Sequential Edits to a Three-Helix Minibinder Against a Stackebrandtia Deaminase

The target is the nucleic acid/nucleotide deaminase of a polymorphic toxin system from *Stackebrandtia albiflava*.

Target sequence: MGAALTPDEIADYLALLGTRDTKTRGAWIENGQLVEIISGRHDLAYEQAINYWRVGWQHHYPTVRGWQGDLATHAEVKAAIQMGWEGTSNRHRTMVINHAGGPCGGDLGCQDYLDTFIPPGCSLTVYYPGGYRIFGGRER

Starting binder sequence: QSEFERRYLKEWKGMSPEQRKEMAEMFFRMFEFIMKVNRKYGLTEEQLRKLFKYMQDYMLEVMKKLLKADQ

Co-folded model of the target and the binder:
Amino acid sequence: MGAALTPDEIADYLALLGTRDTKTRGAWIENGQLVEIISGRHDLAYEQAINYWRVGWQHHYPTVRGWQGDLATHAEVKAAIQMGWEGTSNRHRTMVINHAGGPCGGDLGCQDYLDTFIPPGCSLTVYYPGGYRIFGGRER
Amino acid sequence: QSEFERRYLKEWKGMSPEQRKEMAEMFFRMFEFIMKVNRKYGLTEEQLRKLFKYMQDYMLEVMKKLLKADQ
């Protein structure tokens, strides 16, 4: 529930996060420090994101298929799953990603579906070079 | 695509909208329970994987029973 970061503050955190290689990098912002969230497959957050959506949310979206695997590799989705691991003790988290366009766009992207990975009553603020977005958890 | 995903999709196609909703509600309750256990005891990643595997196996068995009961 912090105030929005200024462009200079975002730039400082992005410098600490480092440059993008083949994948978007993301990190929690906590007490002025970054904790990097590893994107990619085969970690617990990846596996949980797949199951969380397939079993928990798929019934609301019967025609949506196939994309959950790609989203589950994204740092934003892994952050949202990790919020579930923390429960209500840390309901409002902030992160930075080094993708200039922000959370992934296009059909079936994080811009439309990140909120389904965030627990109800929680929020995730995602800072990026172009600004920020606040995602609130969708009621089930 | 994992073996769980392939099996889940097969069973899911046979379920009614009401059954799918019931499975989702059960999933969220079990997921929240596992997370409470993790917060209290600080489980390792391997322990969490094992608990989620048990949950996944249980969910698949419930789906199979629901589909057989409709025969």
């Amino acid at each position: 529930m912090g105030a929005a970061l200024t462009p200079d503050e975002i730039a400082d955190y992005l410098a600490l996060l480092g440059t993008r290689d083949t994948k978007t990098r993301g990190a929690w912002i906590e007490n002025g420090q970054l904790v990097e969230i590893i994107s990619g497959r085969h970690d617990l957050a990846y596996e949980q994101a797949i199951n969380y959506w397939r079993v928990g949310w798929q019934h609301h979206y019967p025609t949506v298929r196939g994309w959950q695997g790609d989203l589950a590799t994204h740092a934003e989705v892994k952050a949202a799953i990790q919020m579930g691991w923390e429960g209500t003790s840390n309901r409002h988290r902030t992160m930075v990603i080094n993708h200039a366009g922000g959370p992934c766009g296009g059909d079936l992207g994080c811009q439309d579906y990140l909120d389904t990975f965030i627990p109800p009553g929680c929020s995730l603020t995602v800072y990026y070079p172009g600004g920020y977005r606040i995602f609130g958890g969708r009621e089930r | 695509q994992s073996e769980f995903e392939r099996r889940y999709l097969k069973e899911w196609k046979g379920m009614s909208p009401e059954q799918r909703k019931e499975m989702a509600e059960m999933f969220f309750r079990m997921f929240e329970f596992i997370m409470k256990v993790n917060r209290k005891y600080g489980l390792t990643e391997e322990q969490l994987r094992k608990l989620f595997k048990y949950m996944q196996d249980y969910m698949l068995e419930v789906m199979k029973k629901l589909l057989k009961a409709d025969q």

The structures and binding effects described here are computed, not measured; they are plausible, but remain predictions.

1. Affinity of the binder for the target following E to P at position 5, with the starting design as reference, is predicted to decrease greatly. Position 5 lies in the binder's first helix, where E5 rests against target I50 and forms a salt bridge with target R54. The model no longer places the variant reliably on the target, so no contacts can be assigned to P5. Proline carries no charge to pair with R54 and fits poorly within a helix, which probably accounts for the loss. The starting design remains the current lead.

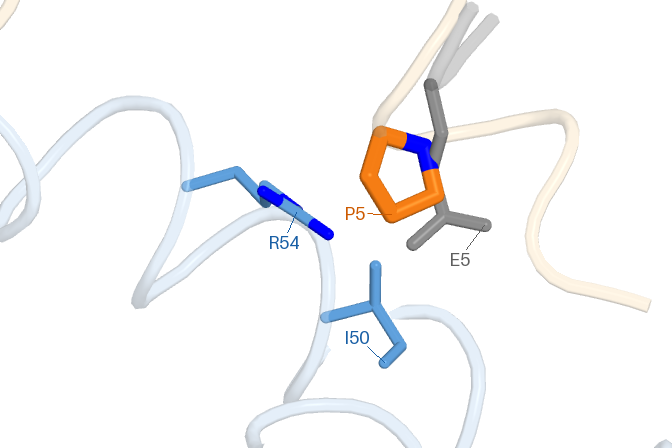
Close-up of E to P at position 5, laid onto the earlier design's pose, with the old side chain in gray, the new one in orange and target residues I50 and R54 in blue. These views use one predicted model apiece and draw its polar contacts as dashes; only those that persist from model to model count as bonds in the text.

2. The paired edits Q to M at position 1 and Y to A at position 54 are predicted to strengthen binding to the target. Q1, in the loop before the first helix, only grazes target R54, and M1 has no lasting contact at all. Position 54, in the third helix, does not touch the target before or after the change. The contacts therefore do not explain the gain, and the two edits cannot be separated. Both are carried forward in the new current lead.

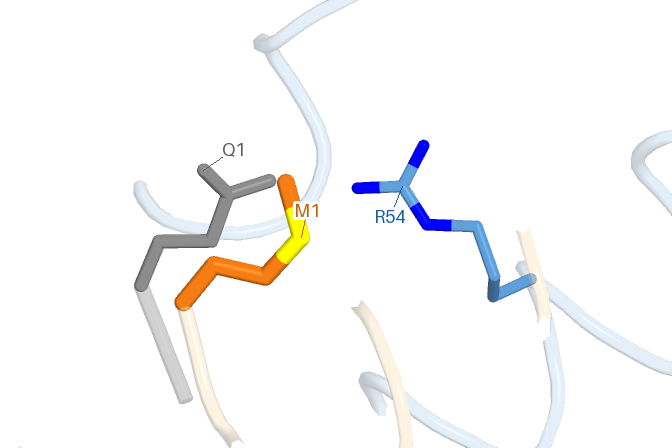
Close-up of Q to M at position 1, with target residue R54.

3. M to Q at position 35 — predicted call: better. This second-helix residue lies against target G84 and W85, and Q35 keeps both contacts. Around it, the binder's F31, I34 and N38 now also reach target W85, while R39 gives up target E86. A polar but uncharged side chain evidently suits this spot in the model, and the fuller packing around W85 may contribute to the gain. The variant becomes the current lead, with Q35 retained.

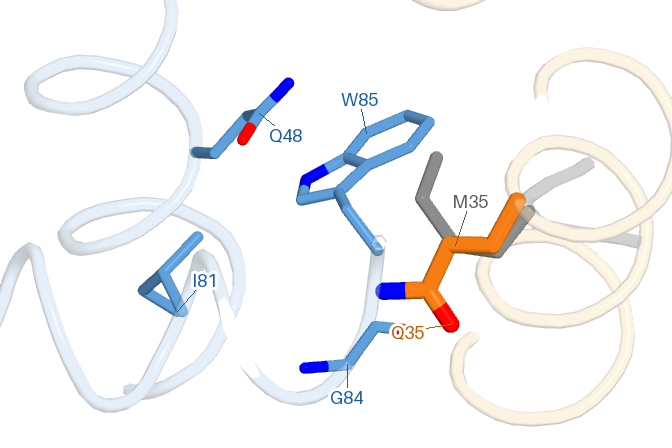
Close-up of M to Q at position 35, with target residues Q48, I81, G84 and W85.

4. E to L at position 5 with Y to F at position 8, vs. the current lead: much weaker, by prediction. Both positions are in the first helix. In the lead, E5 pairs with target R54 and Y8 packs against target V55; the variant has no dependable modelled placement from which to read new contacts. Leucine cannot replace the charge pairing with R54, a likely part of the problem, but the share due to losing the hydroxyl at position 8 is unknown. Neither edit is kept.

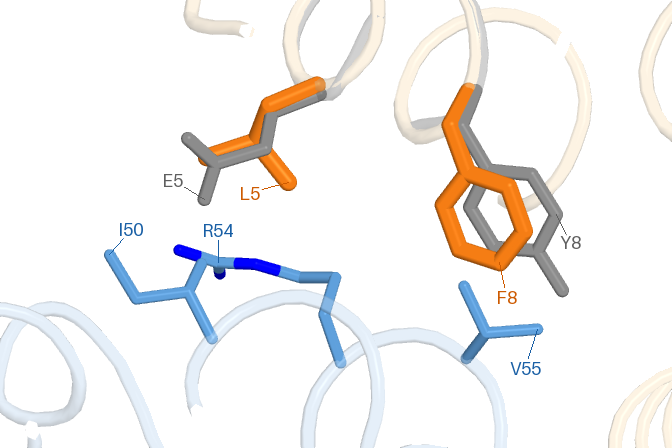
Close-up of E to L at position 5 and Y to F at position 8, laid onto the earlier design's pose, with target residues I50, R54 and V55.

5. L to F at position 9 together with N to S at position 38 is predicted to make binding stronger. In the first helix, L9 touches target R54, whereas F9 covers both R54 and V55. In the second helix, N38 packs on target W85; S38 keeps that contact and adds a hydrogen bond from its side chain to the W85 backbone. Elsewhere, W12 loses target H59 and P62. The larger aromatic surface and the new hydrogen bond are both plausible sources of the gain, but no variant isolates either. Both edits enter the new current lead.

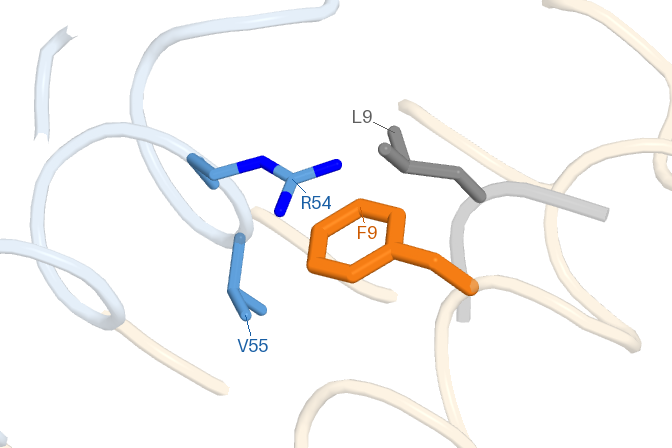
Close-up of L to F at position 9, with target residues R54 and V55.

6. Affinity of the binder for the target following R to Y at positions 20 and 39, with the current lead as reference, is expected to decrease greatly. Both residues are in the second helix. R20 has no steady target contact, while Y20 packs on target H59. R39 hydrogen-bonds through its side chain to the G84 backbone and packs on G84 and W85, despite the like charge of nearby target R91; Y39 instead touches E86 and G87. The E5 salt bridge with R54 also disappears. Losing the anchor at G84 may matter more than relief from R91, though the edits are not tested apart. The lead stands.

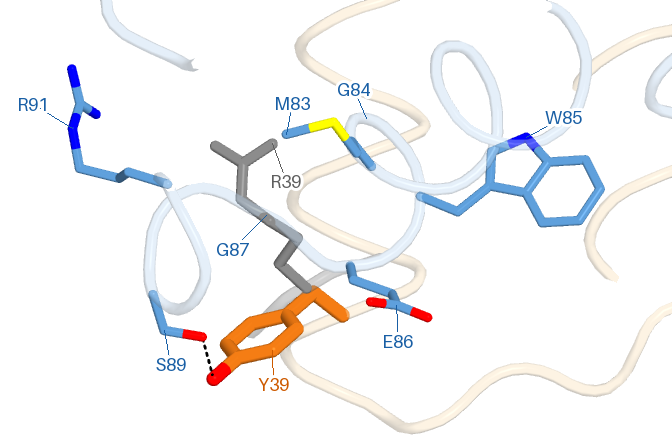
Close-up of R to Y at position 39, with target residues M83, G84, W85, E86, G87, S89 and R91.

7. E to K at position 45 is predicted to weaken binding to the target severely. At this third-helix position, E45 packs on target L44, while K45 turns to target W85. The binder's R39 loses its contact with G84 and F52 loses L44, although E5 gains I50. The edit reverses the charge, but E45 has no charged partner on the target in the model, so these shifts only partly explain so large a drop. E45 stays in the lead.

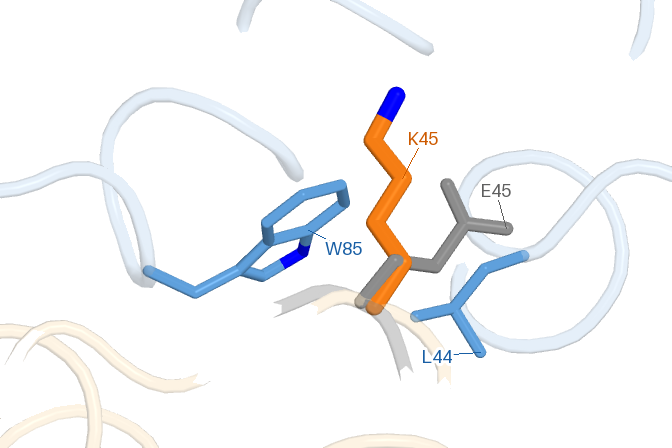
Close-up of E to K at position 45, with target residues L44 and W85.

8. A to Q at position 24 with F to H at position 28 — predicted call: much worse. Both sit in the second helix. A24 lies against target G56 and H59, and F28 packs on target Y52, G56, W57 and R140. The variant cannot be positioned with confidence, so its own contacts are unknown. Glutamine is bulkier than alanine and histidine more polar than phenylalanine; either change could disturb this close packing, and the pair does not show which does. The lead is unchanged.

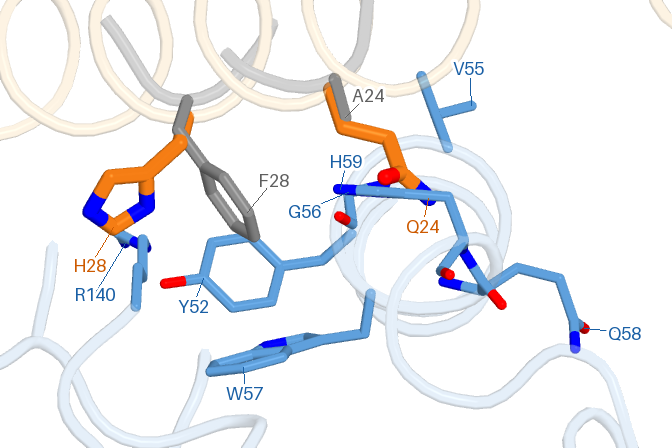
Close-up of A to Q at position 24 and F to H at position 28, laid onto the earlier design's pose, with target residues Y52, V55, G56, W57, Q58, H59 and R140.

9. E to F at position 45 vs. the current lead: much weaker in the prediction. E45 packs on target L44, whereas F45 makes only marginal contact with it, and the binder as a whole settles differently on the target. The E5 salt bridge with R54, the F9 contact with V55 and the S38 hydrogen bond to the W85 backbone are all lost. The bulky ring is probably not accommodated without moving the binder. The lead keeps E45.

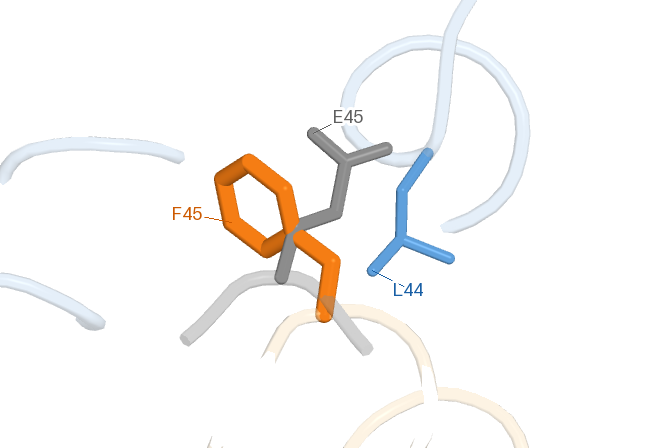
Close-up of E to F at position 45, with target residue L44.

10. F to D at position 28 together with S to N at position 38 is predicted to make binding much weaker. F28 packs on target Y52, G56, W57 and R140, while S38 packs on W85 and hydrogen-bonds to its backbone. No trustworthy arrangement emerges for the variant, so neither D28 nor N38 can be assigned contacts. Aspartate offers a charge where the lead has an aromatic ring against aromatic neighbours, a likely mismatch even with R140 close by. The effect of N38 is not resolved. Both edits are dropped.

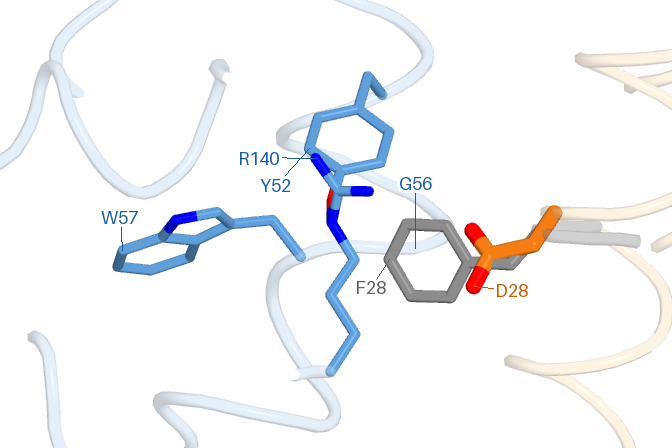
Close-up of F to D at position 28, with target residues Y52, G56, W57 and R140.

11. Affinity of the binder for the target following F to D at position 9 and R to P at position 49, with the current lead as reference, is predicted to decrease. F9 packs on target R54 and V55; D9 exchanges this for a salt bridge with R54. In the third helix, R49 packs on target L44 and pairs with target E47, but P49 only skims L44. S38 also loses its hydrogen bond to W85. One salt bridge is gained and another lost, along with hydrophobic cover over V55, which may explain the net loss. The current lead is retained.

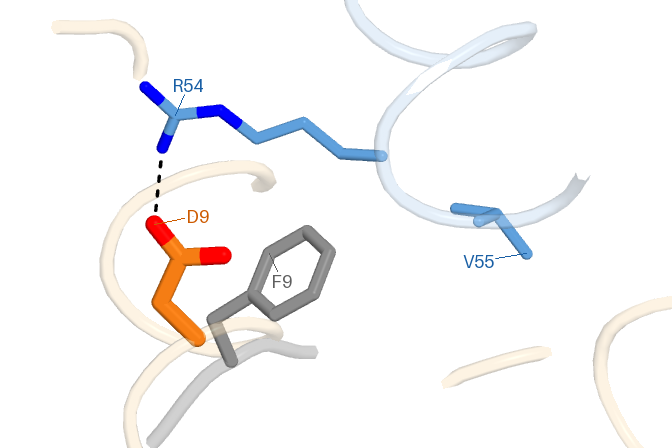
Close-up of F to D at position 9, with target residues R54 and V55.

12. F to E at position 27 with L to M at position 48 is predicted to weaken binding to the target by a large margin. F27, in the second helix, packs on target N51, Y52, V55 and G56; L48, in the third, packs on L44 and W85. The variant yields no reliable model of the complex. A negative charge in place of the F27 ring is poorly suited to such a snug, largely uncharged site and is the likelier culprit, but the milder change at position 48 is not tested alone. The lead stays as it is.

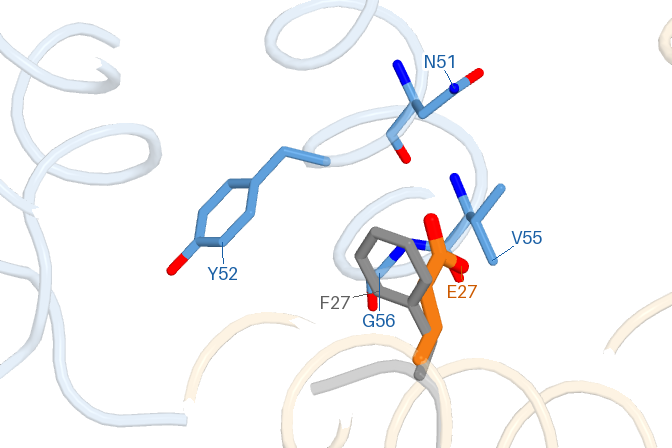
Close-up of F to E at position 27, laid onto the earlier design's pose, with target residues N51, Y52, V55 and G56.

13. F to W at position 28 — predicted call: much worse. W28 retains every contact of F28, with target Y52, G56, W57 and R140, and even adds a side-chain hydrogen bond to the G56 backbone. The one listed loss is the salt bridge between E5 and R54. The contacts alone do not account for so large a penalty; the greater size of tryptophan may strain the fit. F28 remains in the lead.

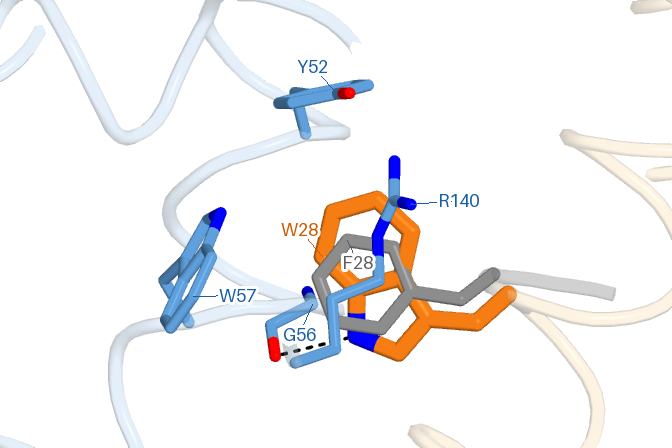
Close-up of F to W at position 28, with target residues Y52, G56, W57 and R140.

14. F to E at position 9 plus F to N at position 27, vs. the current lead: much weaker, according to the model. E9 trades packing on target R54 and V55 for a salt bridge with R54. N27 hydrogen-bonds to target N51 and still touches V55, but no longer covers Y52 or G56. R49 also loses its salt bridge with E47. The new polar contacts apparently do not repay the lost aromatic packing, though the two edits cannot be weighed separately. Neither is adopted.

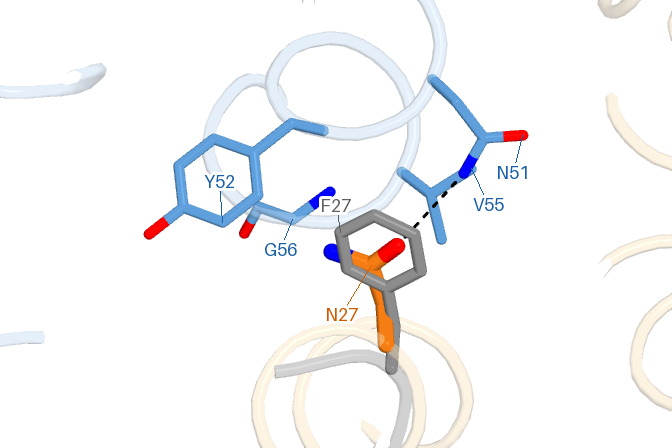
Close-up of F to N at position 27, with target residues N51, Y52, V55 and G56.

15. F to Y at position 52 is predicted to make binding much weaker. In the third helix, the binder's F52 packs on target L44, Q48 and W85; tyrosine at that position keeps only Q48. R39 shifts from G84 towards E86, and A24 loses H59. The edit adds just a hydroxyl group, whose polarity probably sits badly beside L44 and W85. The lead keeps phenylalanine here.

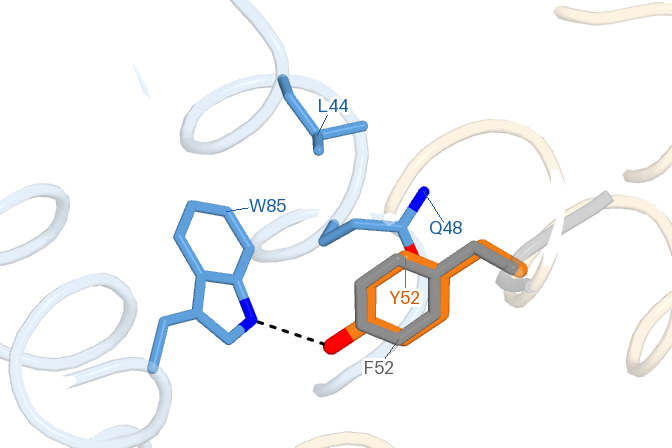
Close-up of F to Y at position 52, with target residues L44, Q48 and W85.

16. Affinity of the binder for the target following F to I at position 28, with the current lead as reference, is predicted to fall sharply. I28 still packs on target G56 and W57 but loses Y52 and R140. The binder's E32 gains a hydrogen bond to target Y52, while the binder's F52 loses L44 and W85. Isoleucine is hydrophobic but smaller and has no aromatic ring, which likely leaves the site underfilled. The edit is not carried forward.

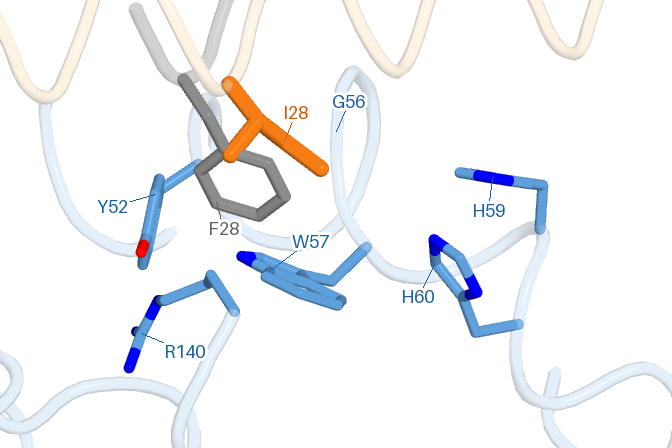
Close-up of F to I at position 28, with target residues Y52, G56, W57, H59, H60 and R140.

17. F to Q at position 4 and E to M at position 45 are together predicted to weaken binding to the target greatly. In the first helix, F4 packs on target N51 and V55, but Q4 has no steady contact. M45 packs on W85 instead of L44. F9 gains I50 and W12 gains V55, while the E5 salt bridge with R54 is lost. Replacing a hydrophobic ring with a polar chain at position 4 may well contribute, but its share cannot be separated from that of M45. The lead is not replaced.

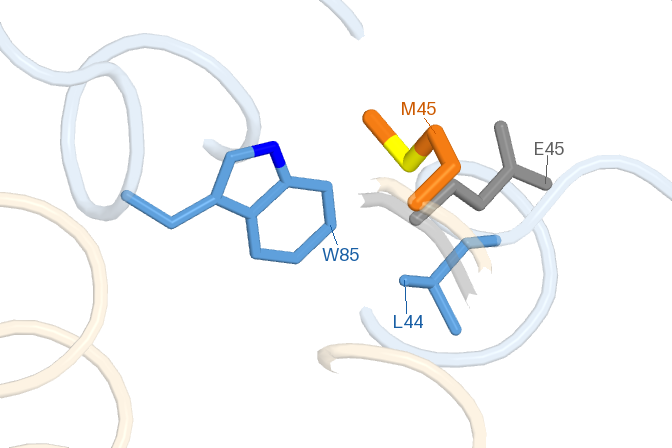
Close-up of E to M at position 45, with target residues L44 and W85.

The best design overall is the variant from the fifth trial, which carries M1, F9, Q35, S38 and A54. It is predicted to bind far more strongly than the starting design, and its interface is modelled with confidence.

Final binder sequence: MSEFERRYFKEWKGMSPEQRKEMAEMFFRMFEFIQKVSRKYGLTEEQLRKLFKAMQDYMLEVMKKLLKADQ

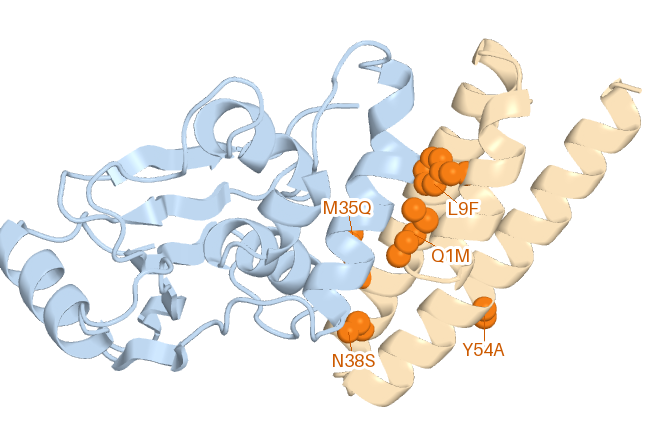
The whole final complex, with the target in pale blue, the binder in pale orange and the side chains that differ from the start as orange spheres.

For this target, the predictions favor a binder whose second helix presents aromatic side chains to the stretch from N51 to W57. Position 28 has the clearest demand: tryptophan and isoleucine each fail alone in the model, and histidine and aspartate fail in pairs, so phenylalanine is preferred. Position 27 also appears to need its phenylalanine, and position 4 a hydrophobic ring, though both were changed only alongside other edits. Position 52 favors phenylalanine over tyrosine against L44 and W85.

Around this core, charge and polarity need careful placement. A glutamate at position 5 suits R54, and proline there is to be avoided. Glutamate is also the best choice seen at position 45, although its contacts do not show why. Phenylalanine at position 9 and serine at position 38 are favored as a pair. Near G84 and W85, glutamine at position 35 is favored, and arginine at position 39 appears worth keeping. So does arginine at position 49, opposite E47, with the same doubt about combined edits. Above all, a new contact is not in itself an improvement: tryptophan at position 28 gains a hydrogen bond and is still predicted to bind much less well.